# Fitting a minibinder to a protein-glutamate methylesterase

The target is a protein-glutamate methylesterase/protein-glutamine glutaminase from Bdellovibrionota. The site joins a helix near the start of the chain to a loop and helical stretch much farther along.

Target sequence: MREEAAPKRKTRVLVVDDSKTIRQLLTRILTADPELEVIGTADCPSQAEKMIRELRPDVITLDIHMPEMDGVSFLQKYIGEFPIPTVMISSISMEESTQVLQALEIGAVDYIQKPSFEKLDRMAPLIAEMVRTAATVKVRRSAGTKVSHARIQSSAQLNQSVLVAVGASTGGTEALRLFLSKLPPGIPPIVIVQHIPPVFSKAFANRLASTCPFEVKEAEDGDLIRPDRVLIAPGGLQMAVQKGSRVRIWDGDPVNRHKPSVDVLFKSVAEIAGSKSIGIIMTGMGRDGAAGLLEMKQSGSRTIAQDEASSVVFGMPKEAIRLGAAQEVMPLDRIPEKLLSWLEQGRRVQSQG

Starting minibinder, 84 residues: SEEEIAEEVIENLEYNFYHIGEGGYAEIFDNVTPEQKEIIRKRLSRELLEIILDVFEVYEKDGNPDYLEDVEAAVRLLKALLAN

Predicted starting complex, target first:
């Protein structure tokens, strides 16, 4: 007879928010989860900093707007010394969208949109699950350090008739930024689903566009799939590829609890592009995209999953690997080189046009 | 319509809950008709109303007195919504 394992220790949560109602609400939500324990609440950065030092929480929920300094500045201050997983709490306004994206670049694990009253019952267990998952993330001690990556130079003409489809969730905004930052001009069309709410998807696309030598935009219904263009699915809507080299955008039902869903995109690519496509699944919580990546592989697509070591959350790529959907498994920083090697059209011996 | 007004009350409750200190909600909360209350009860479950009330009651007891007028009106409305 094997003995049952010892009871799992509760994850120790610090809630940081200047709103008393939000501190109480989050405490109720998180305490309802048997794996979580709220060990403190802080109403300002100075109180939070003291509690971080004294209590050493496993995970922090951190609001954007606070007295003394905003939550992003506070995150920047502590995360290098105390690399504690942090989930940002946001009203998800247009004003906050840039700050949330900055926090993710600094090293925050993810963010939570404050739910409307009508959604609170449905969102409460999802909030608890996100905090619980974030607590398992290993924050690098170099978090907040500026990183500069050289863009890959390619002397070969890239195959622009291949459709590249990419899916990501938790940790995905930074993963996609790094991935795209390495690609040269002349790329084939790329279509992306990042799990992202409506108010953030345009800001995310614009932030990527400012640093890329190719077009990056939030997709609109009927947008052309073409070389040197990256289309990012709008939050709150589904995106699929369709005949005529265009995307379809519609207000459908969630798939795998997501809208946009990676599976919706990947299954459409498998159907429309088949072997003339490449599928890439990156860091993210849950399993969305794993089944769709398998369908792409079965249709003749080449497929990549991000490895565990480079993933913020090794959920979506883990499930894809488990299903046998990934032909290649590699660190994030190797994915651009592998992609380009598949896109090169023969060895160039000399430039004799 | 009564549905449009009830929806506006829900939206103002929600806004006041998230942005305590902005003021101006007490009259809205104190002037909700019985018909509007019935519409609100259909849209917000009893369990949800109890959670919202409990949070507002903590603020009412321990919160900043400068912002209590709207919170007290919200508590009155929420108690009325939960009354059988």

One side of the target site presents Lys20, Thr21, Ile22, Gln24, Leu25 and Arg28. On the other, a loop of Lys114, Pro115 and Ser116 leads into Phe117, Glu118, Leu120 and Asp121. All structures and binding outcomes here are computed predictions, with no affinity measurements behind them. Each round makes swaps in the best design so far and is judged against it.

## The surface from Arg28 to Phe117

Round 1 makes the binder swaps Ile51Trp, Ile52Ala and Val55Thr. Ile51 rests on target Arg28, Ile52 on Phe117, and Val55 on Thr21 and Gln24. The variant is predicted to bind worse. It has no reliable placement on the target, perhaps because added bulk, a cavity and a new hydroxyl together spoil the fourth helix's nonpolar face.

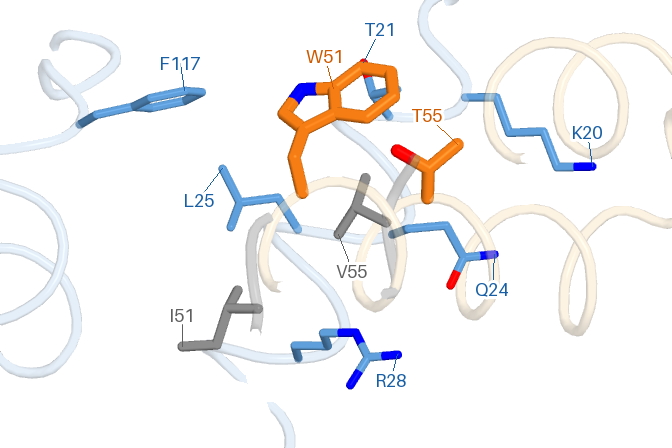
Ile51Trp and Val55Thr are overlaid on the earlier pose, with old side chains gray, new ones orange, and target residues including Thr21, Gln24 and Arg28 blue. In every panel, a dashed line is a polar contact in that particular model; the text counts only contacts that most of the models share.

Round 2 combines Glu14Tyr, Phe17Ser and Ile52Val. All three original residues touch target Phe117; Glu14 also meets Ser116, and Phe17 reaches Thr21 and Leu25. The set is predicted to be harmful. No dependable complex emerges, and lost nonpolar cover around Phe117 is one plausible cause.

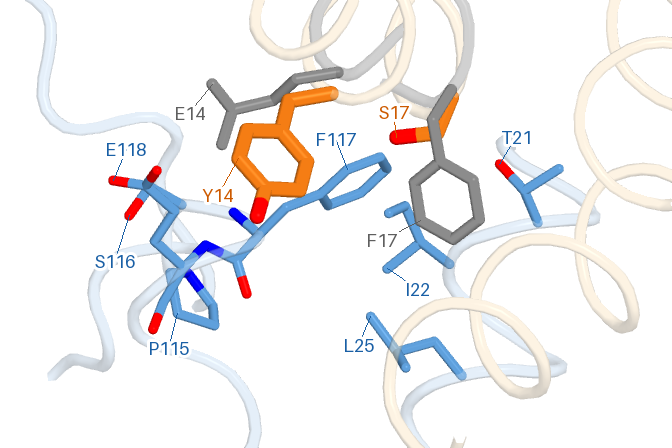
Glu14Tyr and Phe17Ser are overlaid on the earlier pose near target Thr21, Leu25 and Phe117.

## The charged rim

Round 3 brings Glu14Arg, Asp54Glu and Asp62Glu. Glu14 hydrogen-bonds to the backbone of target Phe117, Asp54 forms a salt bridge with Arg28, and Asp62 only grazes Lys20. This design is predicted to bind better, and all three swaps are kept. Arg14 trades the hydrogen bond for a salt bridge with target Glu118, Glu54 adds packing to its Arg28 bridge, and Glu62 pairs with Lys20. Longer side chains may reach these charges more easily, though no single swap can take the credit.

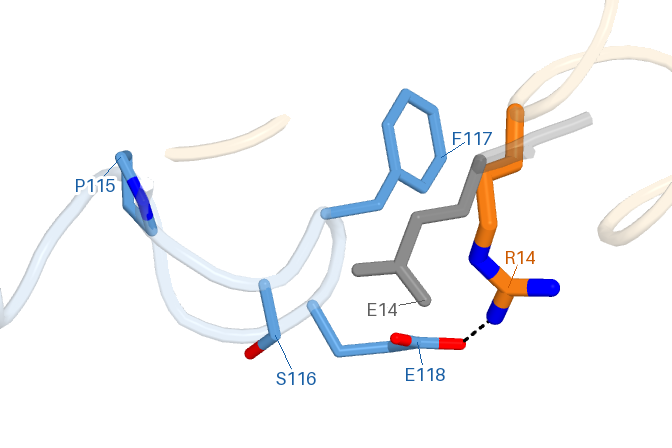
Glu14Arg is shown beside target Ser116, Phe117 and Glu118.

Round 4 pairs Arg14Glu with Glu27Gly. Arg14 contacts target Phe117 and Glu118, while binder Glu27 has no steady partner on the target. The result is predicted to bind worse. Glu14 regains its backbone hydrogen bond, but the Glu118 bridge is gone. Glycine may also loosen the binder's second helix, so the loss cannot be pinned on position 14.

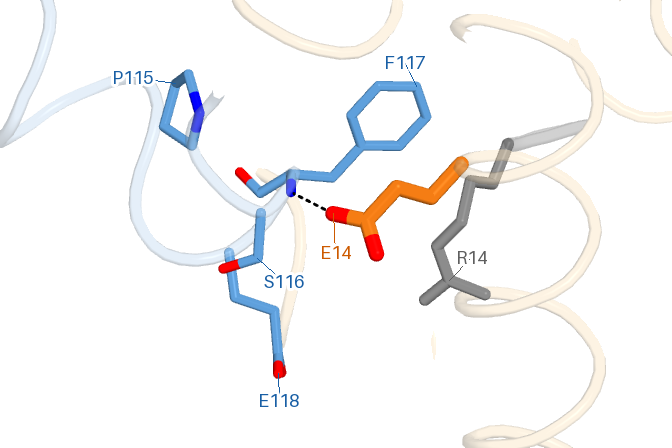
Arg14Glu appears with target Ser116, Phe117 and Glu118.

## Around Thr21 and Asp121

In round 5 the swaps are Tyr18Trp, Val55Arg and Tyr59Leu. Tyr18 hydrogen-bonds to the backbone of target Pro115, Val55 lies against Gln24 and Leu25, and Tyr59 touches Lys20 and hydrogen-bonds to Thr21. Together they are predicted to be very harmful, leaving the binding geometry uncertain. Both tyrosine hydroxyls are removed, and arginine may be too large for the valine's place.

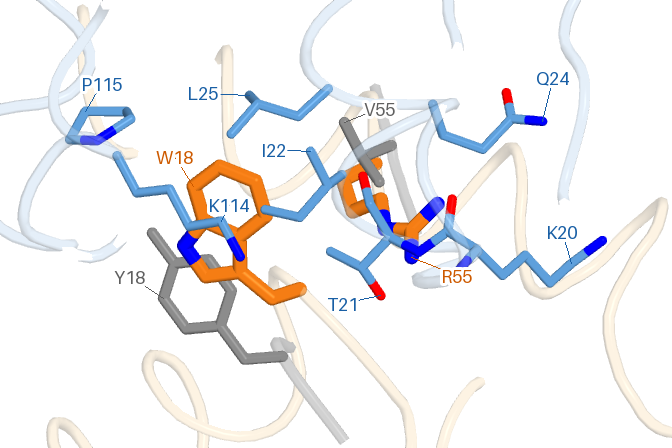
Tyr18Trp and Val55Arg are overlaid on the earlier pose near target Gln24, Leu25 and Pro115.

Round 6 tries Phe17Ala, Ile51Trp and Tyr59Thr. Phe17 spans target Thr21, Leu25, Phe117 and Leu120; Ile51 meets Arg28 and Asp121; Tyr59 covers Lys20 and Thr21. The variant is predicted to bind far worse and finds no convincing position. Removing two well-placed rings while adding a larger one elsewhere probably disrupts the match in shape.

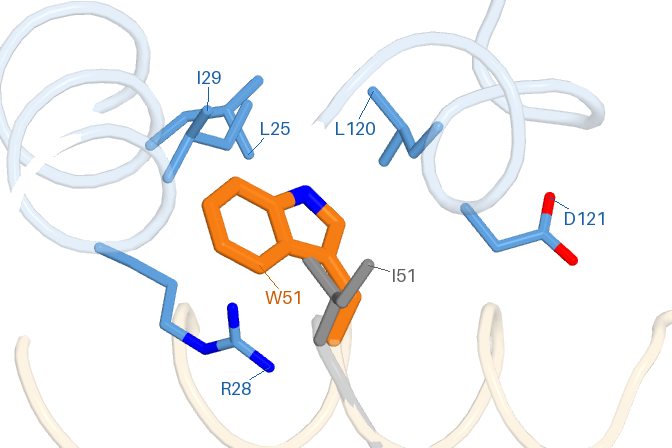
Ile51Trp is overlaid on the earlier pose among target Leu25, Arg28 and Asp121.

Round 7 introduces Leu44Ile, Ser45Asp and Ile51Val. Leu44 brushes target Phe117 and Glu118, Ser45 hydrogen-bonds to Asp121, and Ile51 touches Arg28 and Asp121. These swaps are predicted to be strongly harmful. New contacts cannot be assigned, but replacing a hydroxyl with a carboxylate beside Asp121 could turn a hydrogen bond into repulsion.

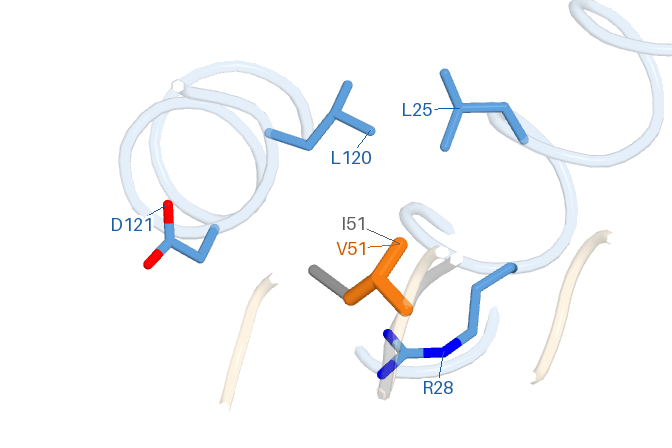
Ile51Val is overlaid on the earlier pose near target Arg28, Leu120 and Asp121.

Glu47His, Tyr59Thr and Tyr67Gln make up round 8. Glu47 sits against the like-charged target Asp121, Tyr59 engages Lys20 and Thr21, and binder Tyr67 makes no lasting target contact. The design is predicted to bind worse. His47 still touches Asp121, but Thr59 merely skims Gln24, which binder Val55 no longer contacts. Losing the tyrosine's reach likely outweighs any relief of charge repulsion.

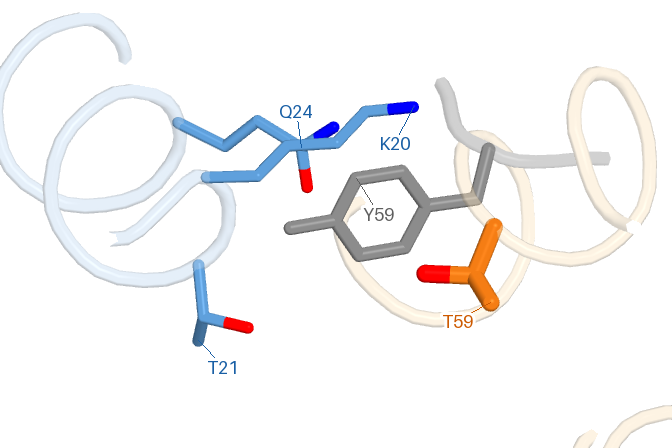
Tyr59Thr is shown with target Lys20, Thr21 and Gln24.

## The binder's first helix against Phe117

Round 9 applies Asn12Asp, Arg14Glu and Glu62Asp to the best design so far, still that of round 3. Asn12 has no steady target contact, Arg14 pairs with target Glu118, and Glu62 with Lys20. The combination is predicted to be helpful and is carried forward. Glu14 rests on Phe117, Asp62 holds the Lys20 bridge, and Asp12 gains no partner. These contacts do not explain the improvement, but they suggest that neither Arg14 nor the longer acid at 62 is essential.

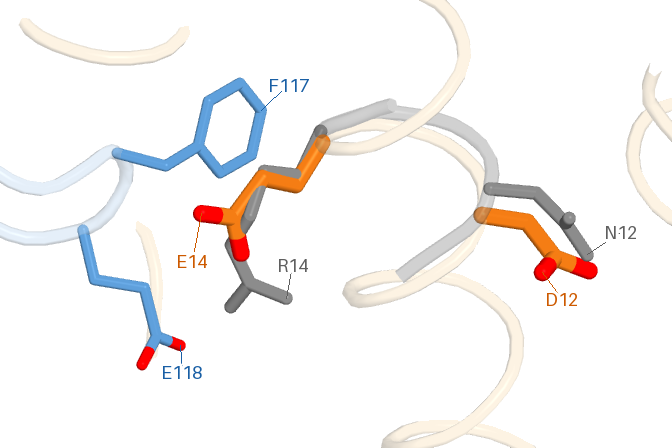
Arg14Glu and Asn12Asp are drawn with target Phe117 and Glu118.

Round 10 makes Leu13Ile, Phe17Asn and Val55Asp. Leu13 and Phe17 both lean on target Phe117, Phe17 also meets Thr21 and Leu120, and Val55 touches Thr21 and Gln24. This variant is predicted to bind much worse, with no trustworthy arrangement of the two chains. Burying an amide and a carboxylate where hydrocarbon used to sit probably strips them of water without adequate compensation.

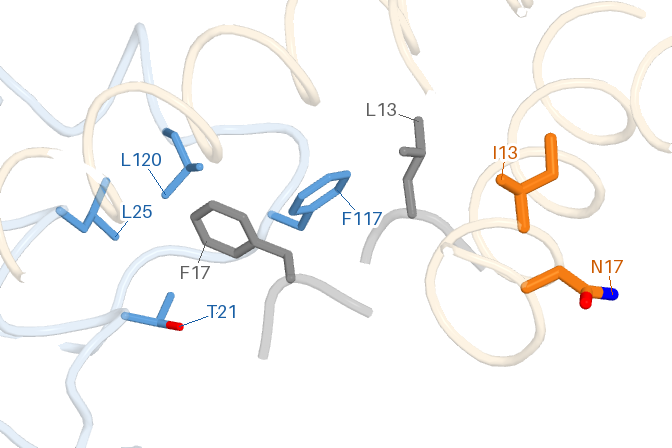
Phe17Asn and Leu13Ile are overlaid on the earlier pose near target Thr21, Phe117 and Leu120.

Round 11 tests Glu14Leu, Tyr18Trp and Glu54Asp. Glu14 touches target Phe117, Tyr18 contacts Ile22, Phe117 and the Pro115 backbone, and Glu54 pairs with Arg28. The swaps are predicted to be very harmful, and no clear interface results. As in round 5, tryptophan may be unable to reproduce the tyrosine's hydrogen bond, although neither round tests it alone.

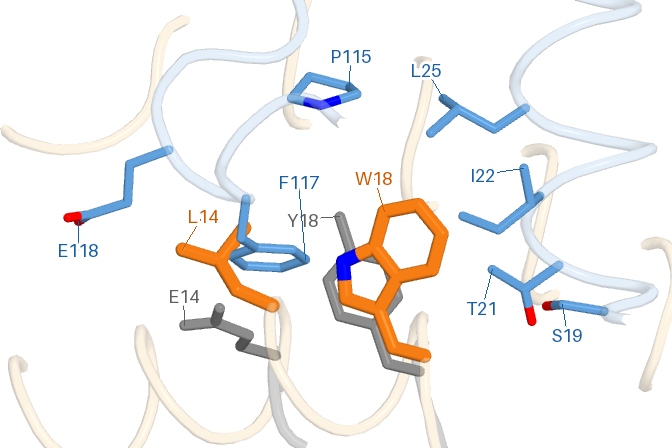
Tyr18Trp and Glu14Leu are overlaid on the earlier pose beside target Ile22, Pro115 and Phe117.

## The stretch from Pro115 to Asp121

Round 12 consists of Asn16Ala and Leu48Ala. Asn16 lacks a steady target contact, whereas Leu48 presses on target Glu118, Leu120 and Asp121. The design is predicted to bind better and becomes the best design so far. Ala48 touches only Leu120, while binder Leu44 gains packing on Phe117 and Ser45 on Asp121. A smaller side chain may let the neighboring loop settle closer, and Ala16 may steady the first helix; the two effects cannot be separated.

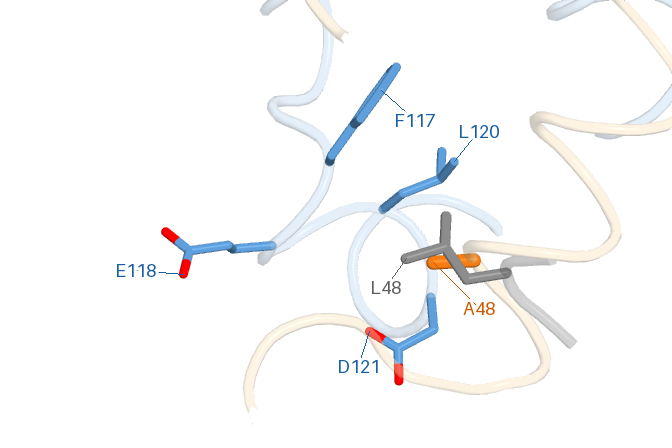
Leu48Ala is shown among target Phe117, Glu118, Leu120 and Asp121.

Round 13 joins Ser45Lys with Ile51Gly. Ser45 hydrogen-bonds to target Asp121, and Ile51 lies against Arg28 and Leu120. The pair is predicted to be severely harmful, and the binder's placement is unresolved. Lysine could in principle pair with Asp121 but may not fit, while glycine removes a packing side chain and tends to weaken helices.

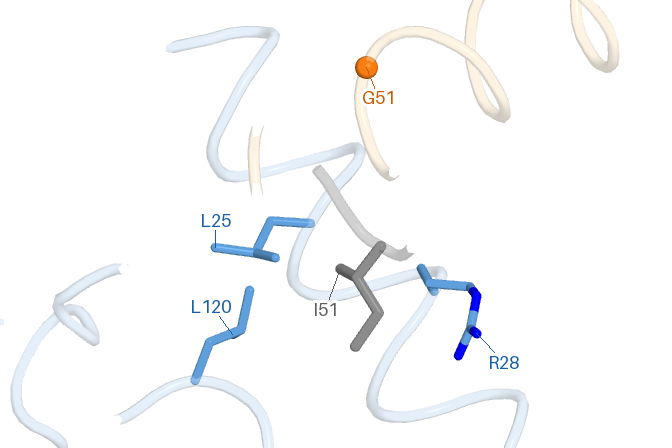
Ile51Gly is overlaid on the earlier pose near target Leu25, Arg28 and Leu120.

Round 14 makes Tyr18Arg and Ile52Leu. Tyr18 rests on target Thr21 and Ile22 and hydrogen-bonds to the Pro115 backbone; Ile52 touches Phe117 and Leu120. The variant is predicted to bind far worse. Arg18 keeps the hydrogen bond but loses the packing, Leu52 retains only Phe117, and binder Tyr59 loses a hydrogen bond to Thr21. The bond to Pro115 thus seems insufficient without a close fit around it.

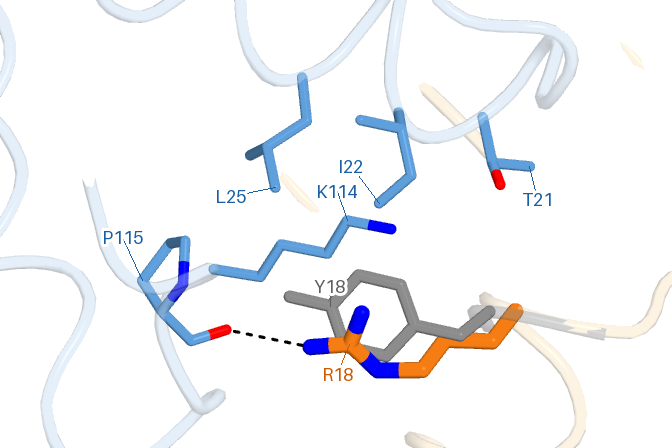
Tyr18Arg appears beside target Thr21, Ile22 and Pro115.

Round 15 combines Leu13Ile, Arg43Tyr and Leu44Phe. Leu13 touches target Phe117, Arg43 forms a salt bridge with Glu118, and Leu44 contacts both target residues. The set is predicted to be strongly harmful. Ile13 has no steady contact, Tyr43 touches Glu118 without a matching charge, and Phe44 meets only Phe117. The lost salt bridge and poorer packing probably both contribute.

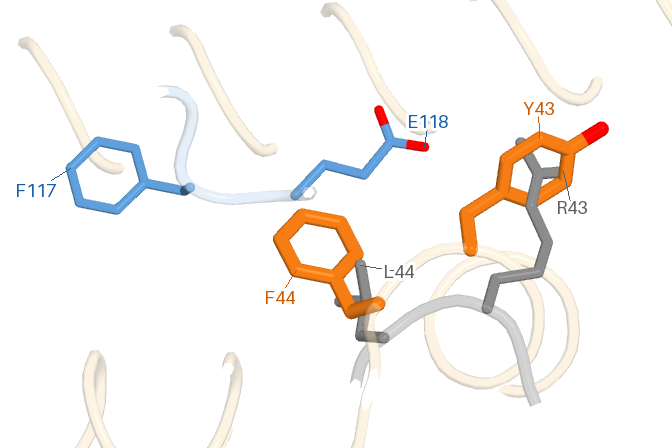
Leu44Phe and Arg43Tyr are shown against target Phe117 and Glu118.

## The whole interface

The best design overall comes from round 12 and is predicted to bind far better than the start, with a confidently modelled interface. It carries Asn12Asp, Asn16Ala, Leu48Ala and Asp54Glu.

Final sequence: SEEEIAEEVIEDLEYAFYHIGEGGYAEIFDNVTPEQKEIIRKRLSREALEIILEVFEVYEKDGNPDYLEDVEAAVRLLKALLAN

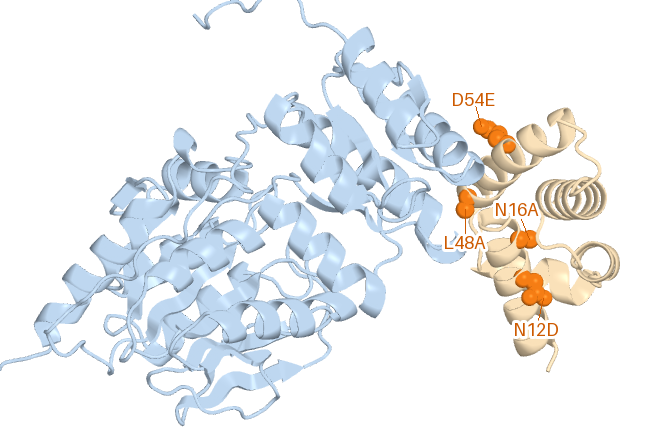
The final complex shows the target in pale blue, the binder in pale orange, and side chains that differ from the start as orange spheres.

The predictions favor a nonpolar center, with binder Leu13, Phe17, Leu44 and Ile52 around target Phe117, Ile51 against Arg28 and Leu120, and Val55 against Thr21, Gln24 and Leu25. A small alanine suits position 48. Tyrosines at 18 and 59 combine ring packing with hydrogen bonds, to the target's Pro115 backbone and Thr21 respectively.

At the rim, they favor binder Arg43 opposite Glu118, a small hydrogen-bond donor at 45 opposite Asp121, and acids at 54 and 62 opposite Arg28 and Lys20. Position 14 accommodates either glutamate or arginine. Because swaps always come in groups, each preference is an inference. With that caution, the predictions argue against small or polar residues at 17, replacing either interface tyrosine, charges at 45 or 55, and glycine or tryptophan at 51.